The target was a helix-turn-helix DNA binding domain protein from Bongovirus.

Target sequence: MAYRIDREGPTPDRNEVGNWIQTLPTALRNLARIARMYTDGGWLVEWHESDRAFTATLAHGHVKVTYRLVTQD

Starting nanobody (VHH), numbered sequentially along the chain: EVQLVESGGRLVRTGGSLRLSCAASGSISSIDLMGWFRQAPGKEREVVALIFTGNGKTWHADFVKGRFTISRDNAKNTVYLQMNSLKPEDTAVYYCAAFSFDPPTFYWGQGTQVTVSS

This is the structural model for those sequences.
Amino acid sequence: MAYRIDREGPTPDRNEVGNWIQTLPTALRNLARIARMYTDGGWLVEWHESDRAFTATLAHGHVKVTYRLVTQD
Amino acid sequence: EVQLVESGGRLVRTGGSLRLSCAASGSISSIDLMGWFRQAPGKEREVVALIFTGNGKTWHADFVKGRFTISRDNAKNTVYLQMNSLKPEDTAVYYCAAFSFDPPTFYWGQGTQVTVSS
Repeated sequence: MAYRIDREGPTPDRNEVGNWIQTLPTALRNLARIARMYTDGGWLVEWHESDRAFTATLAHGHVKVTYRLVTQD
Repeated sequence: EVQLVESGGRLVRTGGSLRLSCAASGSISSIDLMGWFRQAPGKEREVVALIFTGNGKTWHADFVKGRFTISRDNAKNTVYLQMNSLKPEDTAVYYCAAFSFDPPTFYWGQGTQVTVSS
């Protein structure tokens, strides 16, 4: 089973599909690393743990990006 | 790497106007979002205005109430903040910021001081 981290940008042209990752622990560590980069950059990060996702926002949510872990069927 | 250089900050009277400039250089094709933040002594940095480099869409904080306008020169990779009807509460160091989503990277200028006197 493989895992991937996708980004939903503030607009569709800023969306990105990640590379496949072989193990869940590695994918989760990578997701957490990305969230820390946003936190260190001054964004408000909120975790949605049941979805294995986080959102990062600026301007009281006016600018929003979402990262989500996706599993290959 | 992106470098940001702000200019235009100075002392002005209440009710006055200033235009801040921020020139971006380096790997600028990757920049997705630019904006202005400010920080007054003893306060947290706060976002003032943002502009998306791809479509030119802008956002302004409520506390500037249409007094400030962010804009971008399409040819020069320069972002401006036109500041009108300045108040003492606008006194702060103003920072230009640029953000790339791939990879997520936030660049900051050195800041320019704006001081509004009574």

All structures and binding outcomes described here were predicted by computation, and none was measured in an assay.

The first design introduced Phe52Asp into the nanobody and was predicted to bind about as well as the start. In CDR2, Phe52 had rested against target Pro10 and Val63, whereas the aspartate formed a salt bridge with target Arg14. Trading nonpolar contact for a charge pair apparently came out even, and the starting sequence remained the running best.

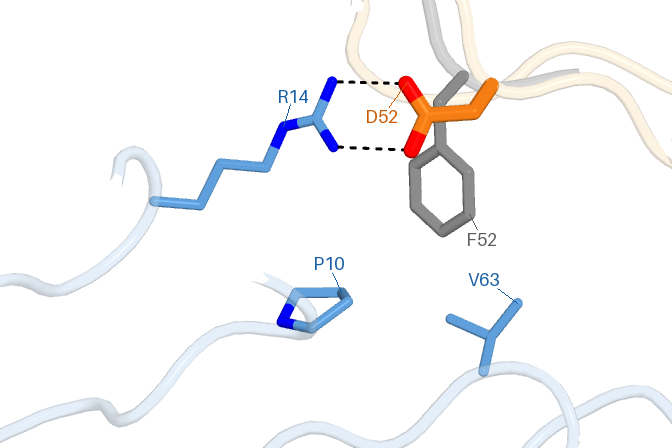
Phe52Asp, with the old side chain in gray, the new one in orange, and target Pro10, Arg14 and Val63 in blue. These views use one predicted model apiece and draw its polar contacts as dashes; some don't hold up in repeat predictions, and the text doesn't count them.

Asn55Thr left predicted binding essentially unchanged. Asn55, also in CDR2, had no consistent partner on the target, and threonine only grazed target Asp13. Binder Phe101 picked up contact with target Val65, but the mutation was not carried forward.

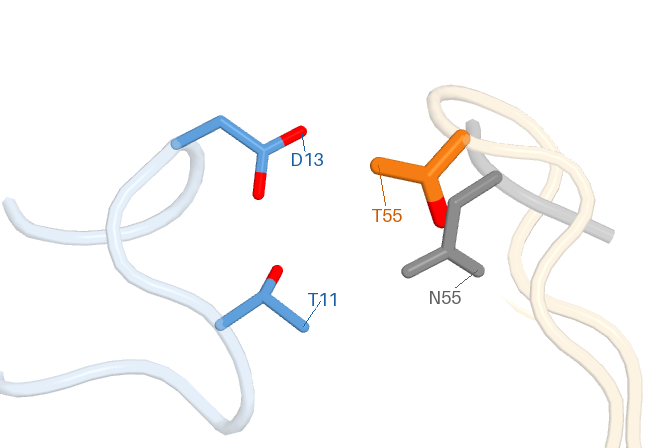
Asn55Thr beside target Thr11 and Asp13.

Gly54Gln was computed to be neutral as well and was set aside. The CDR2 glycine had made no lasting contact, and the longer glutamine merely brushed target Asp13 and Arg14, probably too lightly to matter.

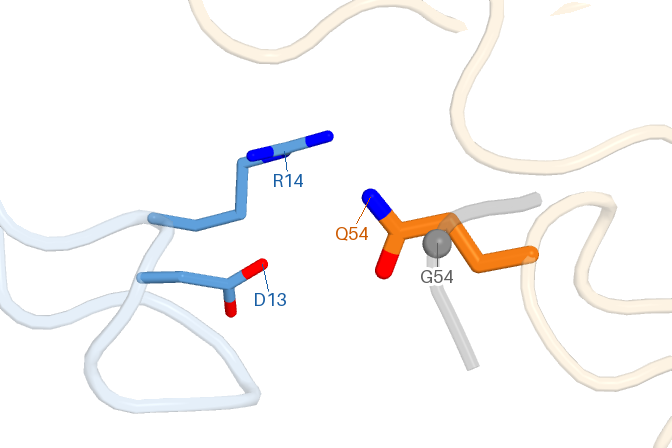
Gly54Gln with target Asp13 and Arg14.

In CDR3, Phe106Ile produced no appreciable predicted change. Phe106 had lain against target Gly41 and Trp43, and the smaller isoleucine kept only Gly41. New contacts of binder Phe37 with target Leu58 and binder Pro104 with target Ile34 may have offset the loss. Phe106 was retained.

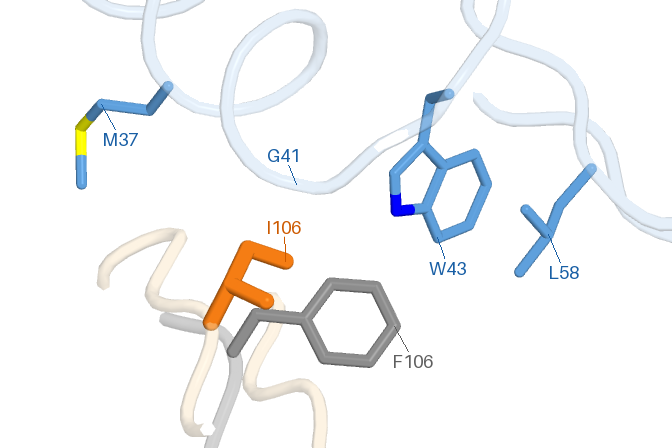
Phe106Ile with target Met37, Gly41, Trp43 and Leu58.

With Asn55Tyr+Pro103Gly, the modelled interface improved, and this design became the running best. Tyr55, like the asparagine before it, had no stable contact, while Gly103 in CDR3 just reached target Met37, which proline had not steadily engaged. The clearer changes were nearby: binder Phe101 met target Val65, and binder Asp102 formed a salt bridge with target Arg7. Replacing rigid proline with glycine may have let CDR3 settle differently, but neither mutation was tested alone.

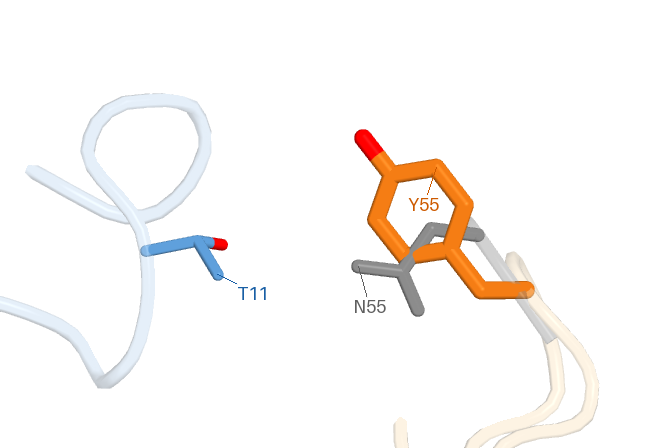
Asn55Tyr near target Thr11.

Lys57Tyr+Phe99Trp, made on this new background, gave a predicted loss. In CDR2, Lys57 had lightly touched target His62, and tyrosine found no regular partner. In CDR3, Trp99 preserved the contacts of Phe99 with target Trp43 and Leu58 and added a hydrogen bond to the backbone of target Gly41. However, the salt bridge between binder Asp102 and target Arg7 disappeared. An added hydrogen bond thus did not ensure a better design, although the loss could not be assigned to either mutation. Both were dropped.

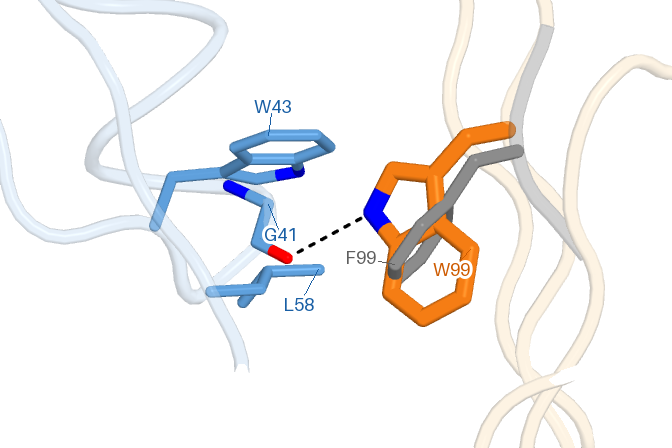
Phe99Trp with target Gly41, Trp43 and Leu58.

Phe101Gln was computed to be strongly unfavorable. Phe101 in CDR3 had nestled among target Arg7, Pro10, Arg14, Tyr38, Trp43 and Val65, with a backbone hydrogen bond to Arg7. The variant could not be placed reliably on the target, so its contacts were unknown. A flexible, polar amide was presumably a poor substitute for a ring surrounded by aromatic and aliphatic surfaces, and phenylalanine stayed.

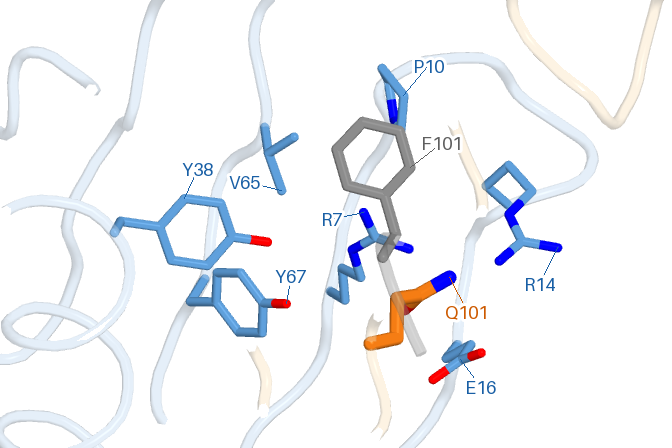
Phe101Gln with target Arg7, Pro10, Arg14, Glu16, Tyr38, Val65 and Tyr67.

The Asp102Gly+Gly103Arg design was predicted to bind worse than the running best and was discarded. Gly102 kept only a glancing contact with target Arg7 in place of the salt bridge, and Arg103 engaged target Met37 no more than glycine had. Binder Phe99 exchanged target Leu58 for Tyr38, and binder Phe106 lost target Met37 and Tyr38. A new hydrogen bond from binder Thr53 to target Arg14 and contact between binder Tyr55 and target Asp13 evidently did not compensate.

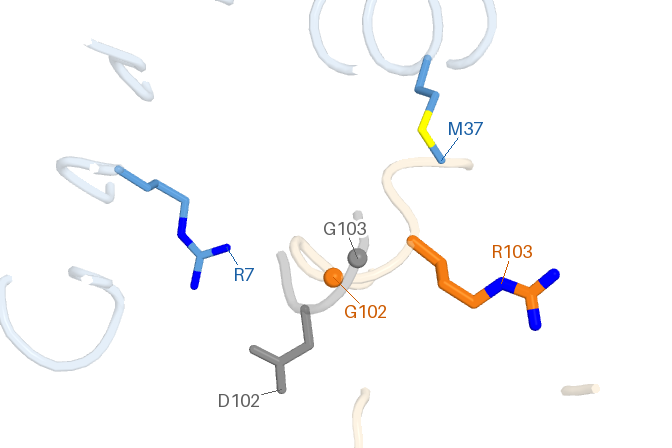
Asp102Gly+Gly103Arg with target Arg7 and Met37.

Phe52Asp, now made alongside Tyr55 and Gly103, yielded a predicted gain and joined the running best. Here Phe52 had contacted only target Val63, so there may have been less to give up than in the first design. Asp52 again paired with target Arg14. In addition, binder Asp32 gained a backbone hydrogen bond to that arginine, and binder Tyr55 hydrogen-bonded to target Asp13. The value of the same mutation therefore depended on the surrounding sequence.

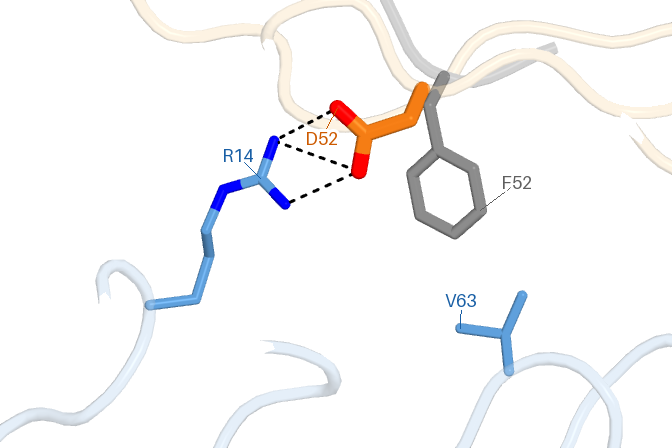
Phe52Asp with target Arg14 and Val63.

Trp59Asn+Phe101Val caused a large predicted loss and was not kept. Trp59 in CDR2 had leaned on target Ala59 and His62, and Phe101 on target Arg7, Pro10, Arg14, Trp43 and Val65. With both rings replaced by smaller side chains, no dependable binding arrangement emerged. This resembled the result for Phe101Gln, although either mutation could have been responsible.

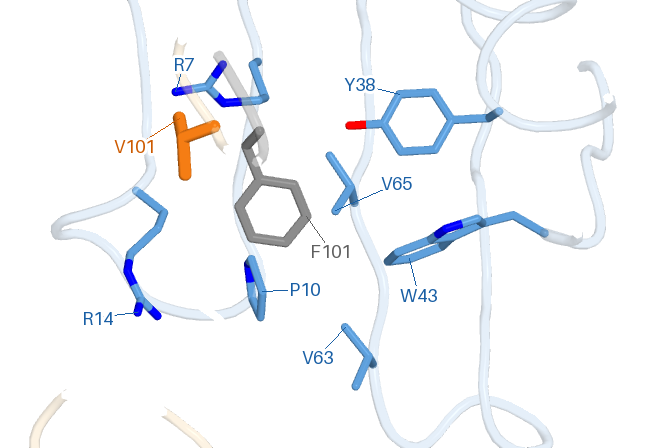
Phe101Val, overlaid on the earlier design's pose, with target Arg7, Pro10, Arg14, Tyr38, Trp43, Val63 and Val65.

With Asp32Glu in CDR1, the modelled interface deteriorated sharply. Glutamate still lay against target Arg14 and formed the salt bridge, but the backbone hydrogen bond was gone. Binder Asp52 also lost its salt bridge to that arginine, and binder Tyr55 lost its contact with target Thr11 and its hydrogen bond to target Asp13. One extra methylene seemed enough to disturb this polar network even with the charge conserved, and Asp32 was retained.

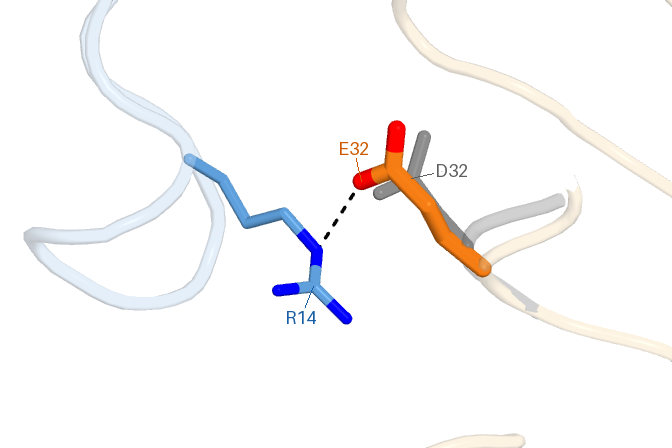
Asp32Glu beside target Arg14.

Asp52Phe+Tyr55Asp was computed to be unfavorable, leaving the running best unchanged. The restored Phe52 contacted target Pro10 and Val63 instead of pairing with target Arg14, and binder Asp32 lost its backbone hydrogen bond. Asp55 kept none of the tyrosine's interactions with target Thr11 and Asp13. Undoing the earlier gain at position 52 probably contributed, and a short acidic residue was plausibly ill suited to approaching the target's aspartate.

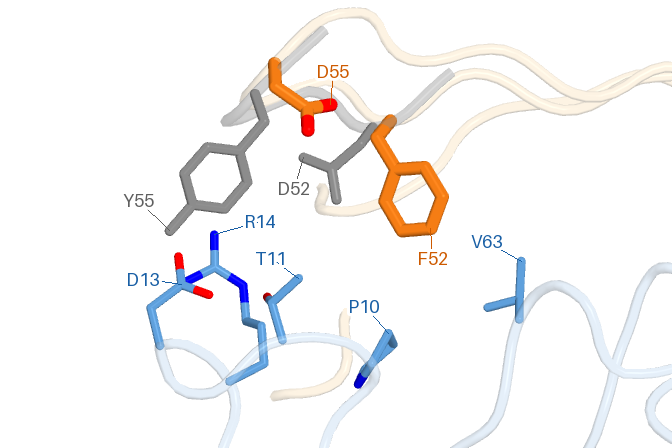
Asp52Phe+Tyr55Asp with target Pro10, Thr11, Asp13, Arg14 and Val63.

The Phe101Tyr design was predicted to bind much worse and was rejected. Tyrosine maintained the backbone hydrogen bond to target Arg7 and the contacts with target Pro10 and Arg14, but it met Val63 in place of packing against Arg7, Trp43 and Val65. The backbone hydrogen bond of binder Asp32, the salt bridge of binder Asp52 and the contact of binder Tyr55 with target Thr11 were also lost. The site apparently had little tolerance for the bulk or polarity of an added hydroxyl.

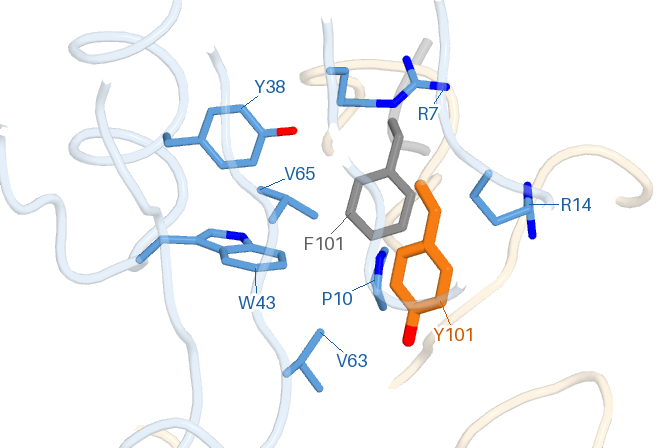
Phe101Tyr with target Arg7, Pro10, Arg14, Tyr38, Trp43, Val63 and Val65.

Gly103Arg on its own led to a predicted loss, so glycine remained. Both residues only skimmed target Met37, suggesting an indirect effect. Binder Tyr55 lost its contact with target Thr11 and its hydrogen bond to target Asp13, while binder Asp52 came close to the like charge of that aspartate. Binder Leu50 replaced Leu33 against target Val63, and binder Thr53 gained a hydrogen bond to target Arg14. Arg103 may therefore also have contributed to the earlier loss with Asp102Gly+Gly103Arg.

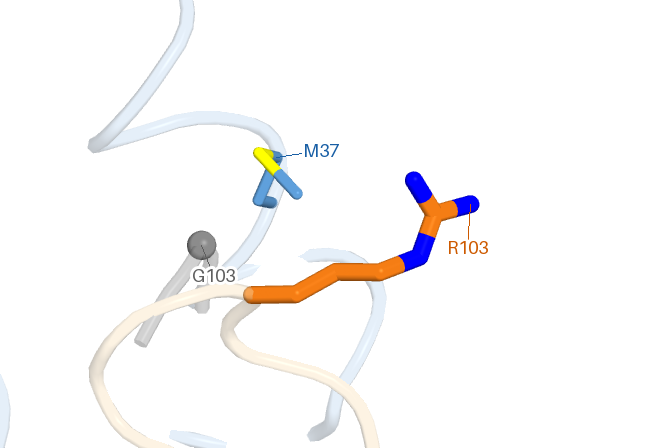
Gly103Arg near target Met37.

For Trp59Leu, the computed effect was strongly unfavorable. Leucine reached target Ala59 and His62, as tryptophan had, and added Val63, so the local contacts did not explain the result. Elsewhere, binder Phe101 gained target Tyr38, but binder Asp32 lost its backbone hydrogen bond, and binder Leu33 and Tyr55 parted from target Val63 and Thr11, respectively. The broad indole, which was kept, may have helped to orient the whole nanobody.

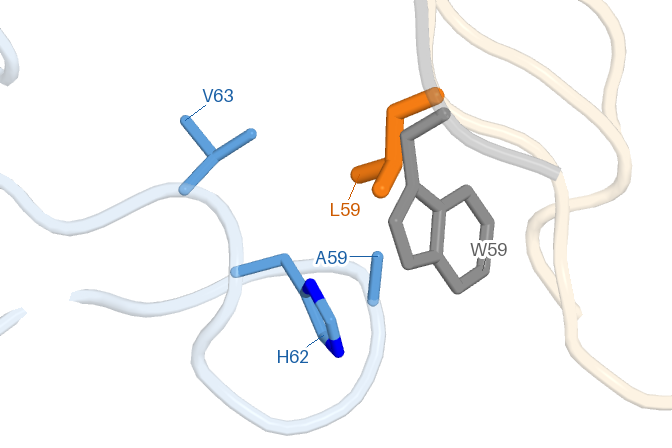
Trp59Leu with target Ala59, His62 and Val63.

Ser100Arg improved the modelled interface and was incorporated into the running best. Neither serine nor arginine at this CDR3 position made a persistent contact with the target. The additions lay elsewhere, with binder Tyr55 against target Arg14 and binder Pro104 against target Ile34. An influence on loop conformation was possible, but the contacts offered no direct explanation.

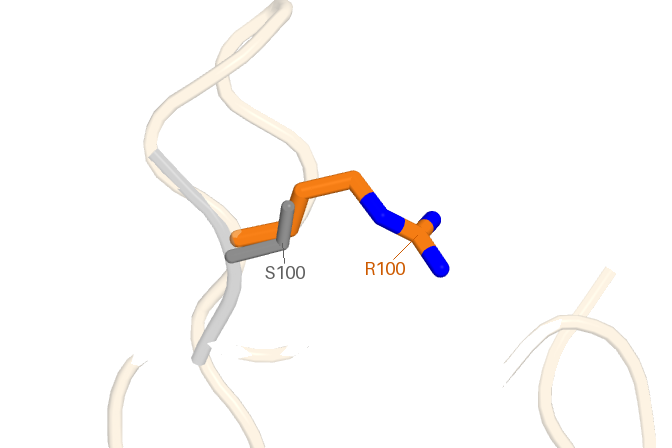
Ser100Arg, with no target residue near enough to be drawn.

Asp102Tyr made little difference to predicted binding and was not adopted. Asp102 had formed a salt bridge with target Arg7 while lying near the negative charge of target Glu16. Tyrosine gave up the bridge and rested against Glu16 instead. Relief of repulsion, together with the new contact, may have balanced the lost attraction.

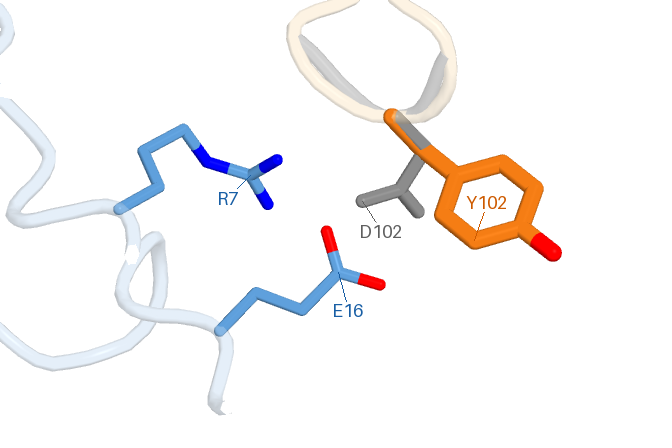
Asp102Tyr with target Arg7 and Glu16.

The best design overall carried Phe52Asp+Asn55Tyr+Ser100Arg+Pro103Gly. It was predicted to bind far better than the starting nanobody, and its interface was modelled with confidence.

Final sequence: EVQLVESGGRLVRTGGSLRLSCAASGSISSIDLMGWFRQAPGKEREVVALIDTGYGKTWHADFVKGRFTISRDNAKNTVYLQMNSLKPEDTAVYYCAAFRFDGPTFYWGQGTQVTVSS

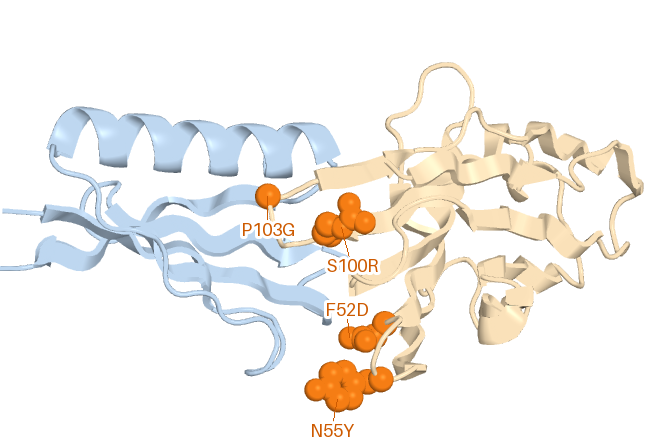
The final complex, with the target in pale blue, the binder in pale orange, and side chains differing from the start as orange spheres.

Taken together, the predictions favored a binder that combined aromatic anchors with a closely fitted polar network. Binder position 101 called for phenylalanine against target Arg7, Pro10, Arg14, Trp43 and Val65, and position 59 for tryptophan against target Ala59 and His62. Short acidic side chains at binder positions 32 and 52 paired with target Arg14, while binder Tyr55 covered the same loop and hydrogen-bonded to target Asp13. Asp52 was advantageous only once Tyr55 and Gly103 were present. Binder Phe99, Pro104 and Phe106 supplied further nonpolar contact with target Trp43 and Leu58 and the helical residues Ile34, Met37, Tyr38 and Gly41. Binder Arg100 and Gly103 were favored despite little or no direct contact, and positions 54, 102 and 106 each tolerated a substitution without benefit.

The predictions argued against glutamine or tyrosine at binder position 101, leucine at 59, glutamate at 32 and arginine at 103. Even conservative replacements brought large predicted losses, accompanied by disruption of the network around target Arg14.